Researcher: What is the target, and where does the binder sit?

Modeller: It is a MerR family transcriptional regulator from Lactococcus. The site is a largely helical patch near its N-terminus, rich in serines and arginines.

Researcher: The target sequence is MKELKMPTIQEVSRKFKVSSSSIRFYERKGFLSIPRDKNGNRIFDEESLTRLELVLHYRTAGVSLEDIHEIFKNYMNHQVSVQLLKKTAQDLDNKIAELEKTRVFLADKIIFHEQLAQKEKG

The starting design, a 93-residue minibinder, is MEFKDLSPKEKEEAIDKISDIAVDLGPGLDPKEAKKVIKKIEKVIKRFGRKIQLEIAAKSLKELLEDKLIVKEEPENAKEFEKLLKEVEKLLN

Here is the predicted structure of the unmutated complex.
Amino acid sequence: MKELKMPTIQEVSRKFKVSSSSIRFYERKGFLSIPRDKNGNRIFDEESLTRLELVLHYRTAGVSLEDIHEIFKNYMNHQVSVQLLKKTAQDLDNKIAELEKTRVFLADKIIFHEQLAQKEKG
Amino acid sequence: MEFKDLSPKEKEEAIDKISDIAVDLGPGLDPKEAKKVIKKIEKVIKRFGRKIQLEIAAKSLKELLEDKLIVKEEPENAKEFEKLLKEVEKLLN
């Protein structure tokens, strides 16, 4: 039987590892424009899935919803997109530096307690 | 006809409609607005009984509030979804 079966929102949710409610929220806020059939059911065509994946990638990279709006709104103005993405990249670099400091602190604490534990044995 | 008697497809369609209403609510909810939303949910799918409809709505709101990125970046919407969730949970007692 040849059936064109569009994925349900639950199947999309599992594929992209995002809740169905978040997908609905992104659609409500205008980040996604998912076609509907005559019965009101979502048609997750390839364009819709590509757009969802893009939104999720920006979110994972730390791009704010406001900045995603500006990027989509200014689709033809690539300088706006570069500006916003460079800002996000700098913010990400700053976070990485802070996490490195935290990692060093933890490593020092592990060594300290390991040394004390060895002295207690002997 | 009860929810459990529906086919898998019918169940998904019903869940989708209730979840859309729960998420589609705009900013500015106060206690009166939350009650209006709950009444909308109850009207769309009366045949499932109040408890099942509210459980579906609560699940959808909880899932949305678990998205840390949305909650951080849309704090006003998150506050409104939290208010609605609290009202739904009161009715489930």
């Amino acid at each position: 039987m040849k059936e064109l079966k569009m994925p349900t929102i639950q199947e999309v949710s599992r594929k992209f590892k995002v809740s169905s409610s978040s997908i609905r929220f992104y659609e409500r806020k205008g980040f996604l424009s998912i076609p509907r059939d005559k019965n009101g059911n979502r048609i997750f065509d390839e364009e819709s899935l590509t757009r969802l994946e893009l939104v999720l990638h920006y979110r994972t990279a730390g791009v704010s919803l406001e900045d995603i709006h500006e990027i989509f709104k200014n689709y033809m103005n690539h300088q706006v997109s570069v500006q916003l993405l460079k800002k996000t990249a700098q913010d990400l670099d700053n976070k990485i530096a802070e996490l490195e400091k935290t990692r060093v602190f933890l490593a020092d604490k592990i060594i300290f307690h390991e040394q004390l534990a060895q002295k207690e044995k002997g | 006809m009860e929810f459990k008697d529906l086919s898998p497809k019918e169940k998904e369609e019903a869940i989708d409609k209730i979840s859309d209403i729960a998420v589609d609510l705009g900013p500015g909810l106060d206690p009166k607005e939350a009650k209006k939303v709950i009444k909308k949910i109850e009207k769309v799918i009366k045949r499932f009984g109040r408890k099942i409809q509210l459980e579906i709505a609560a699940k959808s709101l909880k899932e949305l509030l678990e998205d840390k990125l949305i909650v951080k970046e849309e704090p006003e919407n998150a506050k409104e979804f939290e208010k609605l969730l609290k009202e739904v949970e009161k009715l489930l007692n």

Modeller: All structures and binding outcomes here are computed from models of the complex, not measured. Each trial is compared with the parent, the best design up to that point.

Researcher: What comes of I to L at position 15, in helix 1, with L to M at position 64, in helix 3?

Modeller: The pair gives a poorer predicted binder. In the parent, I15 has no consistent contact, while L64 rests against the target's S21 and F25. Flexible methionine may fit there less snugly, but the variant cannot be placed reliably and neither mutation is isolated.

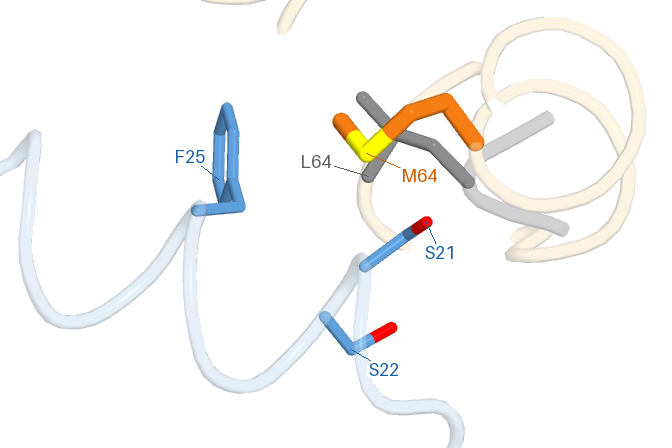
L to M at position 64 near target S21, S22 and F25, with the old side chain gray, the new one orange and target residues blue. Dashes in these pictures mark polar contacts in a single prediction; the text follows the consensus of the predictions, so the two can differ.

Researcher: And L to M at position 64 with E to I at position 73, in helix 4?

Modeller: Computed binding goes down, again without a trustworthy pose. The parent's E73 lies against the target's S64 and L65. Sharing methionine with the previous trial casts suspicion on position 64, though the partner mutations could be responsible.

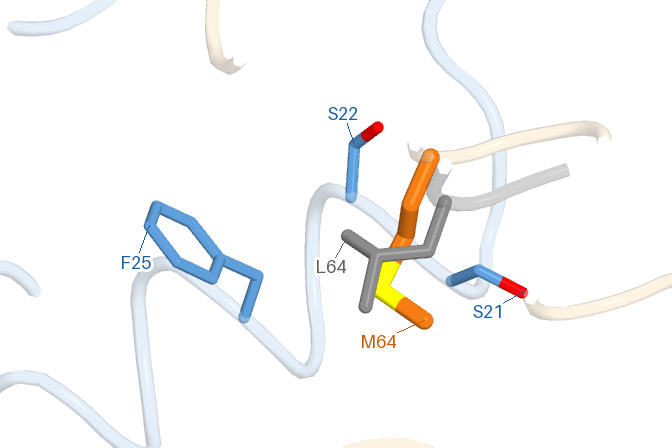
L to M at position 64, with target S21, S22 and F25.

Researcher: What about D to N at position 24, in helix 1?

Modeller: It is predicted to be deleterious. D24 forms a salt bridge with the target's R28, and asparagine keeps the size but drops the charge. That attraction probably matters in this parent, although the variant's placement is too uncertain to tell.

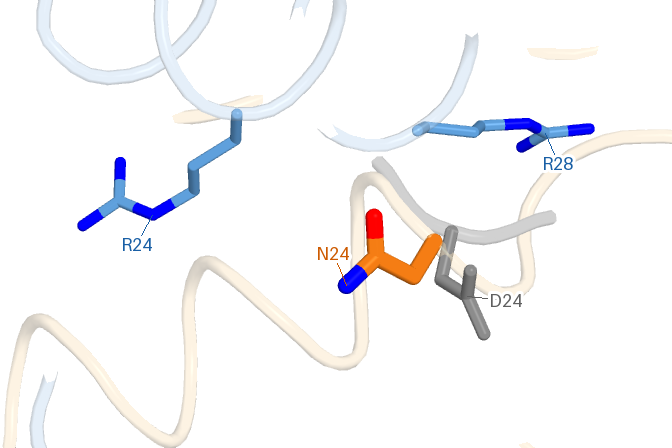
D to N at position 24, with target R24 and R28.

Researcher: Next door, V to I at position 23?

Modeller: That is predicted to stabilize the complex, and it becomes the parent. Valine touches the target's R24 and F25. Isoleucine keeps those, reaches S21 and gains a hydrogen bond from its backbone to R28. The extra carbon plausibly fills the space better.

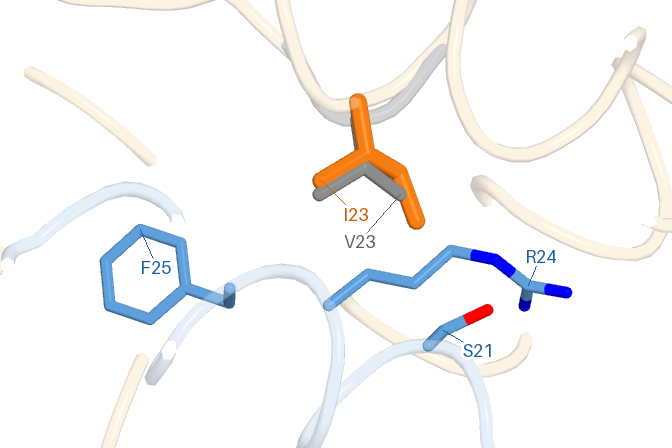
V to I at position 23, with target S21, R24 and F25.

Researcher: How about L to M at position 69, in helix 4, with E to K at position 74, in the following loop?

Modeller: Computed binding falls sharply, and no dependable pose emerges. L69 had leaned on the target's R59, while E74 lay against F25 and L65 and paired with K29. Reversing the charge could make that pairing repulsive, but the methionine may contribute too.

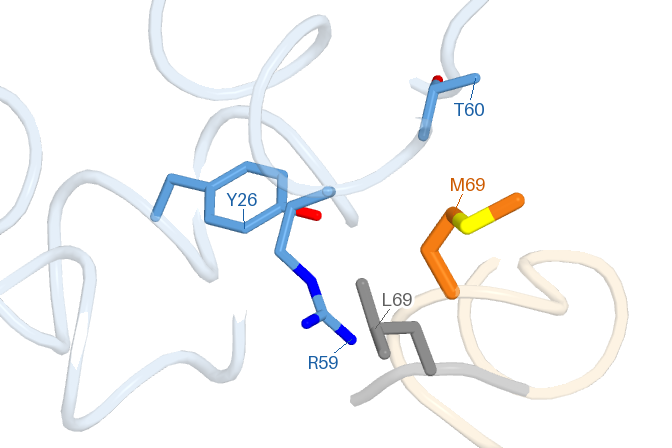
L to M at position 69, with target Y26, R59 and T60.

Researcher: And L to Y at position 69 with N to D at position 77, in helix 5?

Modeller: This is a better predicted binder, and both mutations carry forward. Tyrosine keeps the contact with the target's R59, adds L65, and hydrogen bonds to the backbone of V63 and L65. D77 stays against F25, as asparagine did, and adds a salt bridge to K29. Either could account for the gain, which comes despite the binder's D16 losing its bridge to R42.

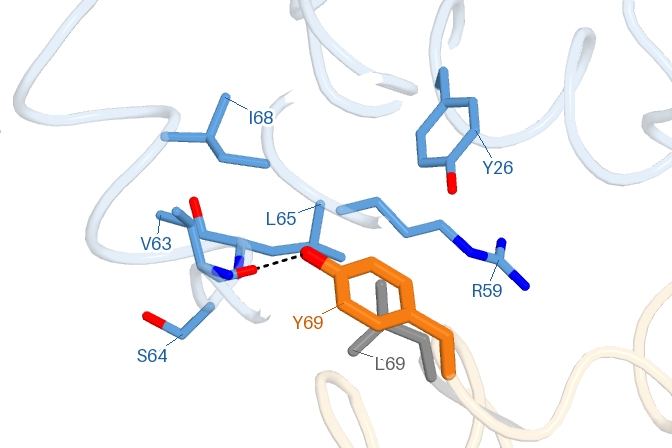
L to Y at position 69, with target Y26, R59, V63, S64, L65 and I68.

Researcher: What does Q to A at position 53, in helix 3, do?

Modeller: It is predicted to be beneficial and joins the parent. Neither residue keeps in touch with the target, so direct contacts don't explain it. Elsewhere, the binder's D16 regains R42 and bonds to R24 through its backbone, and I23 meets R28. Alanine favors helices and might help indirectly.

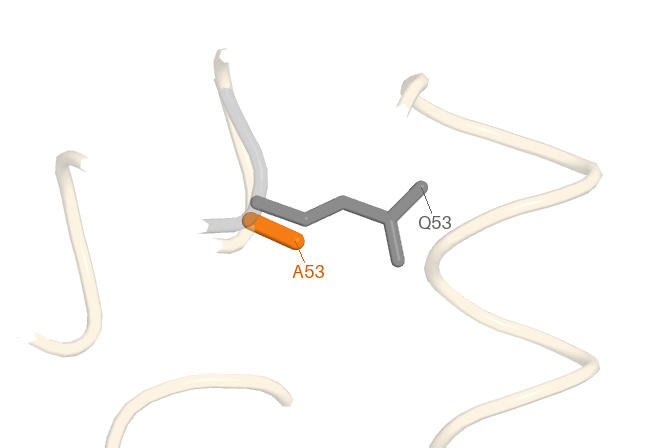
Q to A at position 53, with no target residue near enough to draw.

Researcher: Then D to W at position 20, in helix 1, with P to V at position 27, in the loop after it?

Modeller: They are predicted to destabilize the complex severely. D20 had salt bridges to the target's R24, R36 and R42, and the backbone of P27 bonded to R28. Neither replacement holds a contact, the binder shifts, and the backbones of its I23 and G26 also release R28. Removing an acid from an arginine cluster is a likely cost, though a changed loop shape could be another.

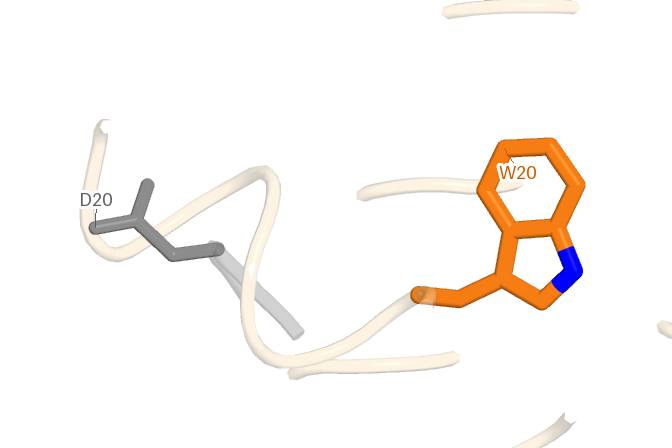
D to W at position 20, with the old binder laid onto the new pose and no target residue near enough to draw.

Researcher: What of D to F at position 16, in helix 1, with Y to F at position 69?

Modeller: The result is a much poorer predicted binder, with no reliable placement. Position 16 gives up the charge that paired with the target's R24 and R42, and position 69 the hydroxyl suited to the backbone of V63 and L65. Their shares can't be separated.

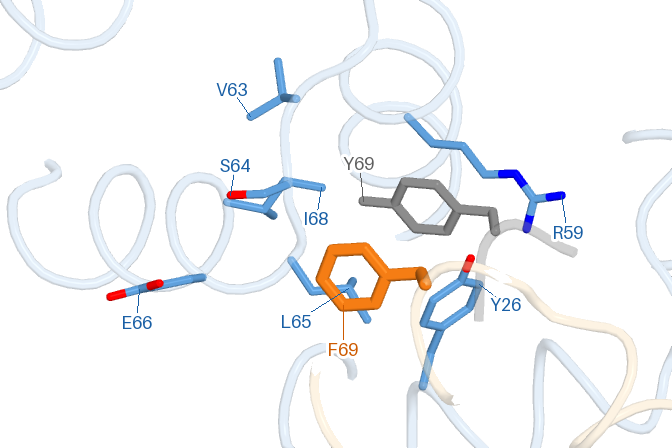
Y to F at position 69, with the variant laid onto the parent's pose beside target Y26, R59, V63, S64, L65 and I68.

Researcher: And E to R at position 73?

Modeller: Computed binding goes down. Glutamate lies against the target's S64 and L65 and bonds to the L65 backbone. Arginine keeps S64 and bonds to the G62 backbone, but leaves L65 and brings positive charge near K95. Lost packing or repulsion could explain the drop.

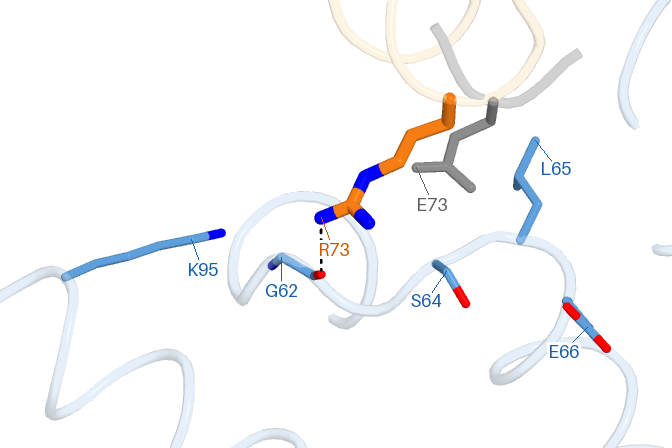
E to R at position 73, with target G62, S64, L65, E66 and K95.

Researcher: What about E to D at position 63, in helix 3?

Modeller: It is predicted to be neutral, and the parent stays. Glutamate contacts the target's S19 and hydrogen bonds to S21, whereas the shorter aspartate only grazes them. The binder's D20 also loses R36, but moves clear of the like-charged E27. The bonds from position 63 appear dispensable.

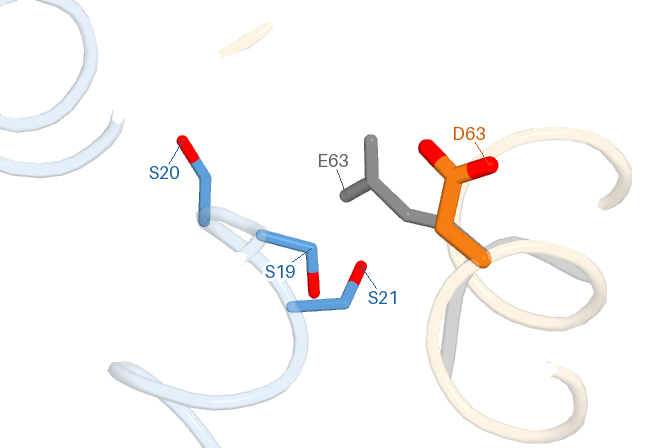
E to D at position 63, with target S19, S20 and S21.

Researcher: How do P to I at position 27 and Y to F at position 69 fare together?

Modeller: They are predicted to be deleterious. F69 still lies against the target's R59 and L65 but cannot make tyrosine's hydrogen bonds. I27 touches F25 and R28, while the backbone bonds to R28 from binder positions 23, 26 and 27 disappear. New salt bridges, binder D24 to R28 and E74 to K29, seemingly don't compensate. Either mutation could be responsible.

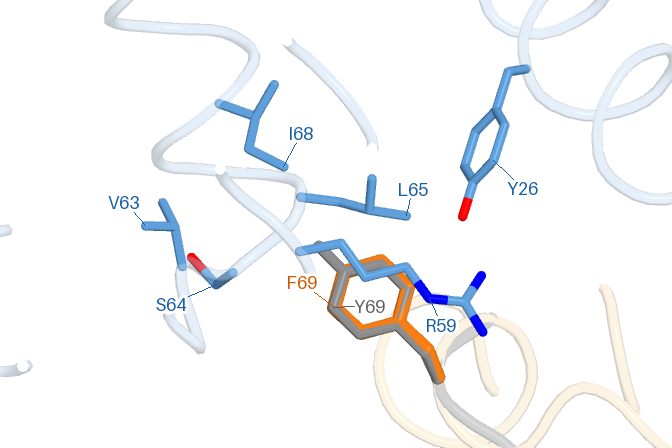
Y to F at position 69, with target Y26, R59, V63, S64, L65 and I68.

Researcher: And P to G at position 27 with E to Y at position 73?

Modeller: Computed binding is about level, so neither is kept. Glycine only brushes the target's R28, which trades the backbone bonds from binder positions 23, 26 and 27 for one from G28 and salt bridges with D24 and E33. Y73 bonds to the target's G62 backbone, as arginine did, but retains both S64 and L65 and adds no positive charge. These exchanges may cancel out.

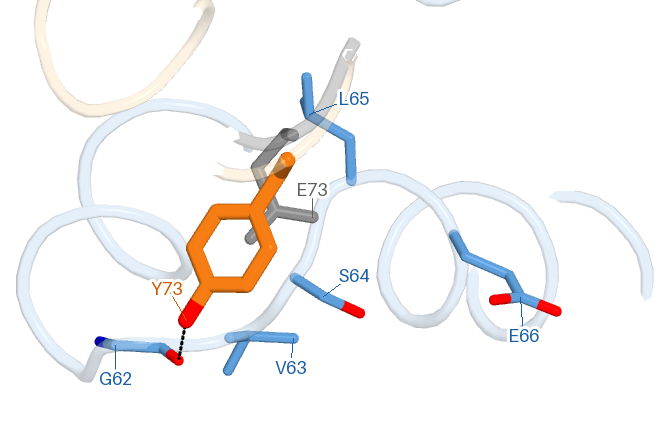
E to Y at position 73, with target G62, V63, S64, L65 and E66.

Researcher: What about D to E at position 67, in the loop before helix 4, with Y to L at position 69?

Modeller: That pair is predicted to destabilize the complex greatly. D67 bonded to the target's S22 and paired with R59, whereas glutamate bonds to S19 and S22 and loses R59. Leucine lacks tyrosine's hydrogen bonds and settles against S22, F25, Y26 and L65. The binder shifts, and its D20 loses the salt bridge to R24.

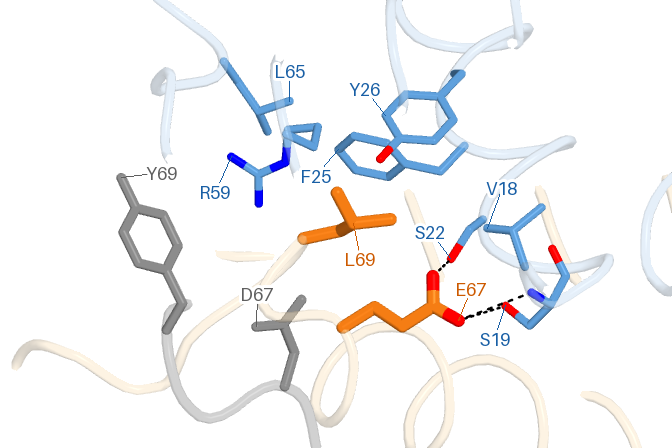
Y to L at position 69 and D to E at position 67, with the old binder laid onto the new pose beside target S19, S22, F25, Y26, R59 and L65.

Researcher: And D to E at position 67 alone?

Modeller: It is a poorer predicted binder, though less so than the pair. Glutamate again reaches the target's S19 and S22 and misses R59, suggesting that aspartate's length suits this spot. The larger drop with leucine implies that tyrosine at position 69 matters, at least in that combination.

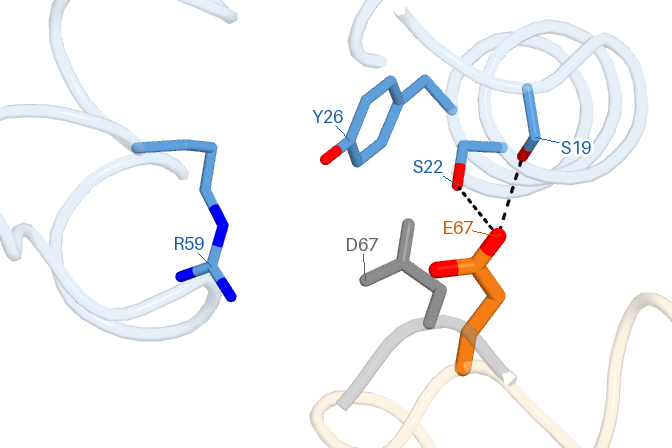
D to E at position 67, with target S19, S22, Y26 and R59.

Researcher: What comes of L to M at position 29, in the loop after helix 1, with E to D at position 63?

Modeller: Computed binding hardly changes, and the parent stands. Leucine and methionine both just skim the target's R28, and D63 again gives up the bonds to S21. Since that mutation is neutral alone, the methionine seems to matter little.

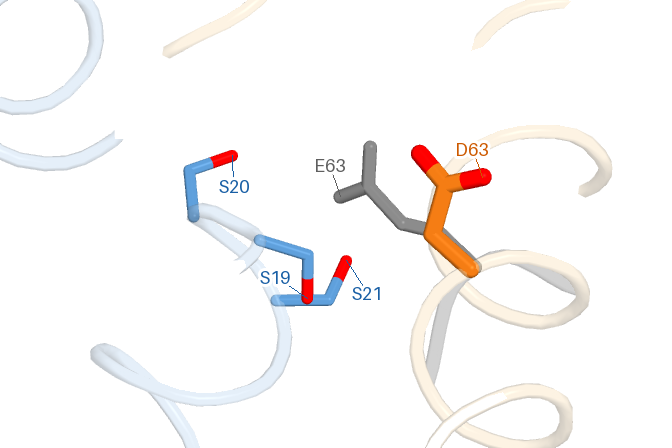
E to D at position 63, with target S19, S20 and S21.

Researcher: And D to P at position 20?

Modeller: It is predicted to be strongly deleterious. Proline touches the target's R28 but has none of aspartate's salt bridges to R24, R36 and R42, and the binder's S19 and I23 come away from R24. Proline may distort helix 1, but it also shares the loss of charge with the tryptophan variant.

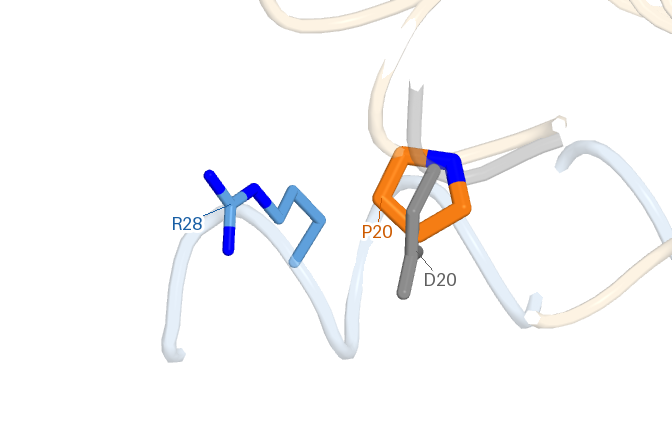
D to P at position 20, with the old binder laid onto the new pose beside target R28.

Researcher: Which design is best overall?

Modeller: The one combining V to I at position 23, Q to A at position 53, L to Y at position 69 and N to D at position 77. It is a far better predicted binder than the start, with a confidently modelled interface.

Its sequence is MEFKDLSPKEKEEAIDKISDIAIDLGPGLDPKEAKKVIKKIEKVIKRFGRKIALEIAAKSLKELLEDKYIVKEEPEDAKEFEKLLKEVEKLLN

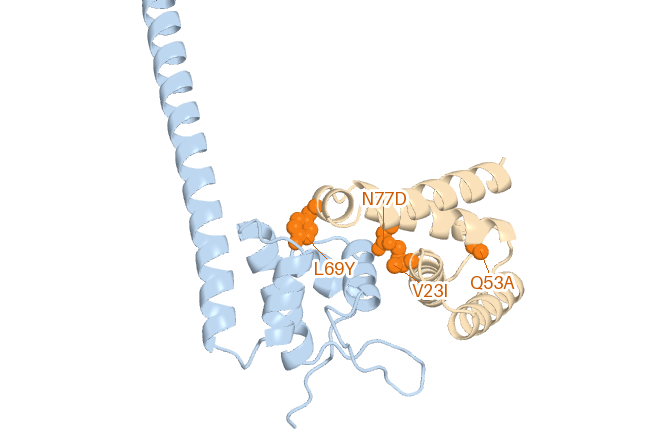
The final complex, with the target pale blue, the binder pale orange and side chains that differ from the start as orange spheres.

Researcher: So what does this target want from a binder?

Modeller: The predictions favor acids facing its basic residues: D16 and D20 at the cluster of R24, R36 and R42, a short D67 between S22 and R59, and probably D77 beside K29. They favor a hydrophobic surface around the target's F25, supplied by the binder's L64, I70 and F81, with isoleucine at position 23 against R24 and R28. Tyrosine appears to suit position 69, offering a ring for R59 and L65 and a hydroxyl for the target's backbone. In the best design, the backbone of binder positions 23, 26 and 27 holds R28, and alanine is preferred at position 53, away from the interface.

Binder position 63 tolerates a shorter acid. The predictions argue against removing the acids from helix 1, placing proline at position 20, lengthening D67 or putting arginine at position 73. Methionine at position 64, lysine at position 74 and phenylalanine at position 69 also look unfavorable, though each appears only alongside another mutation.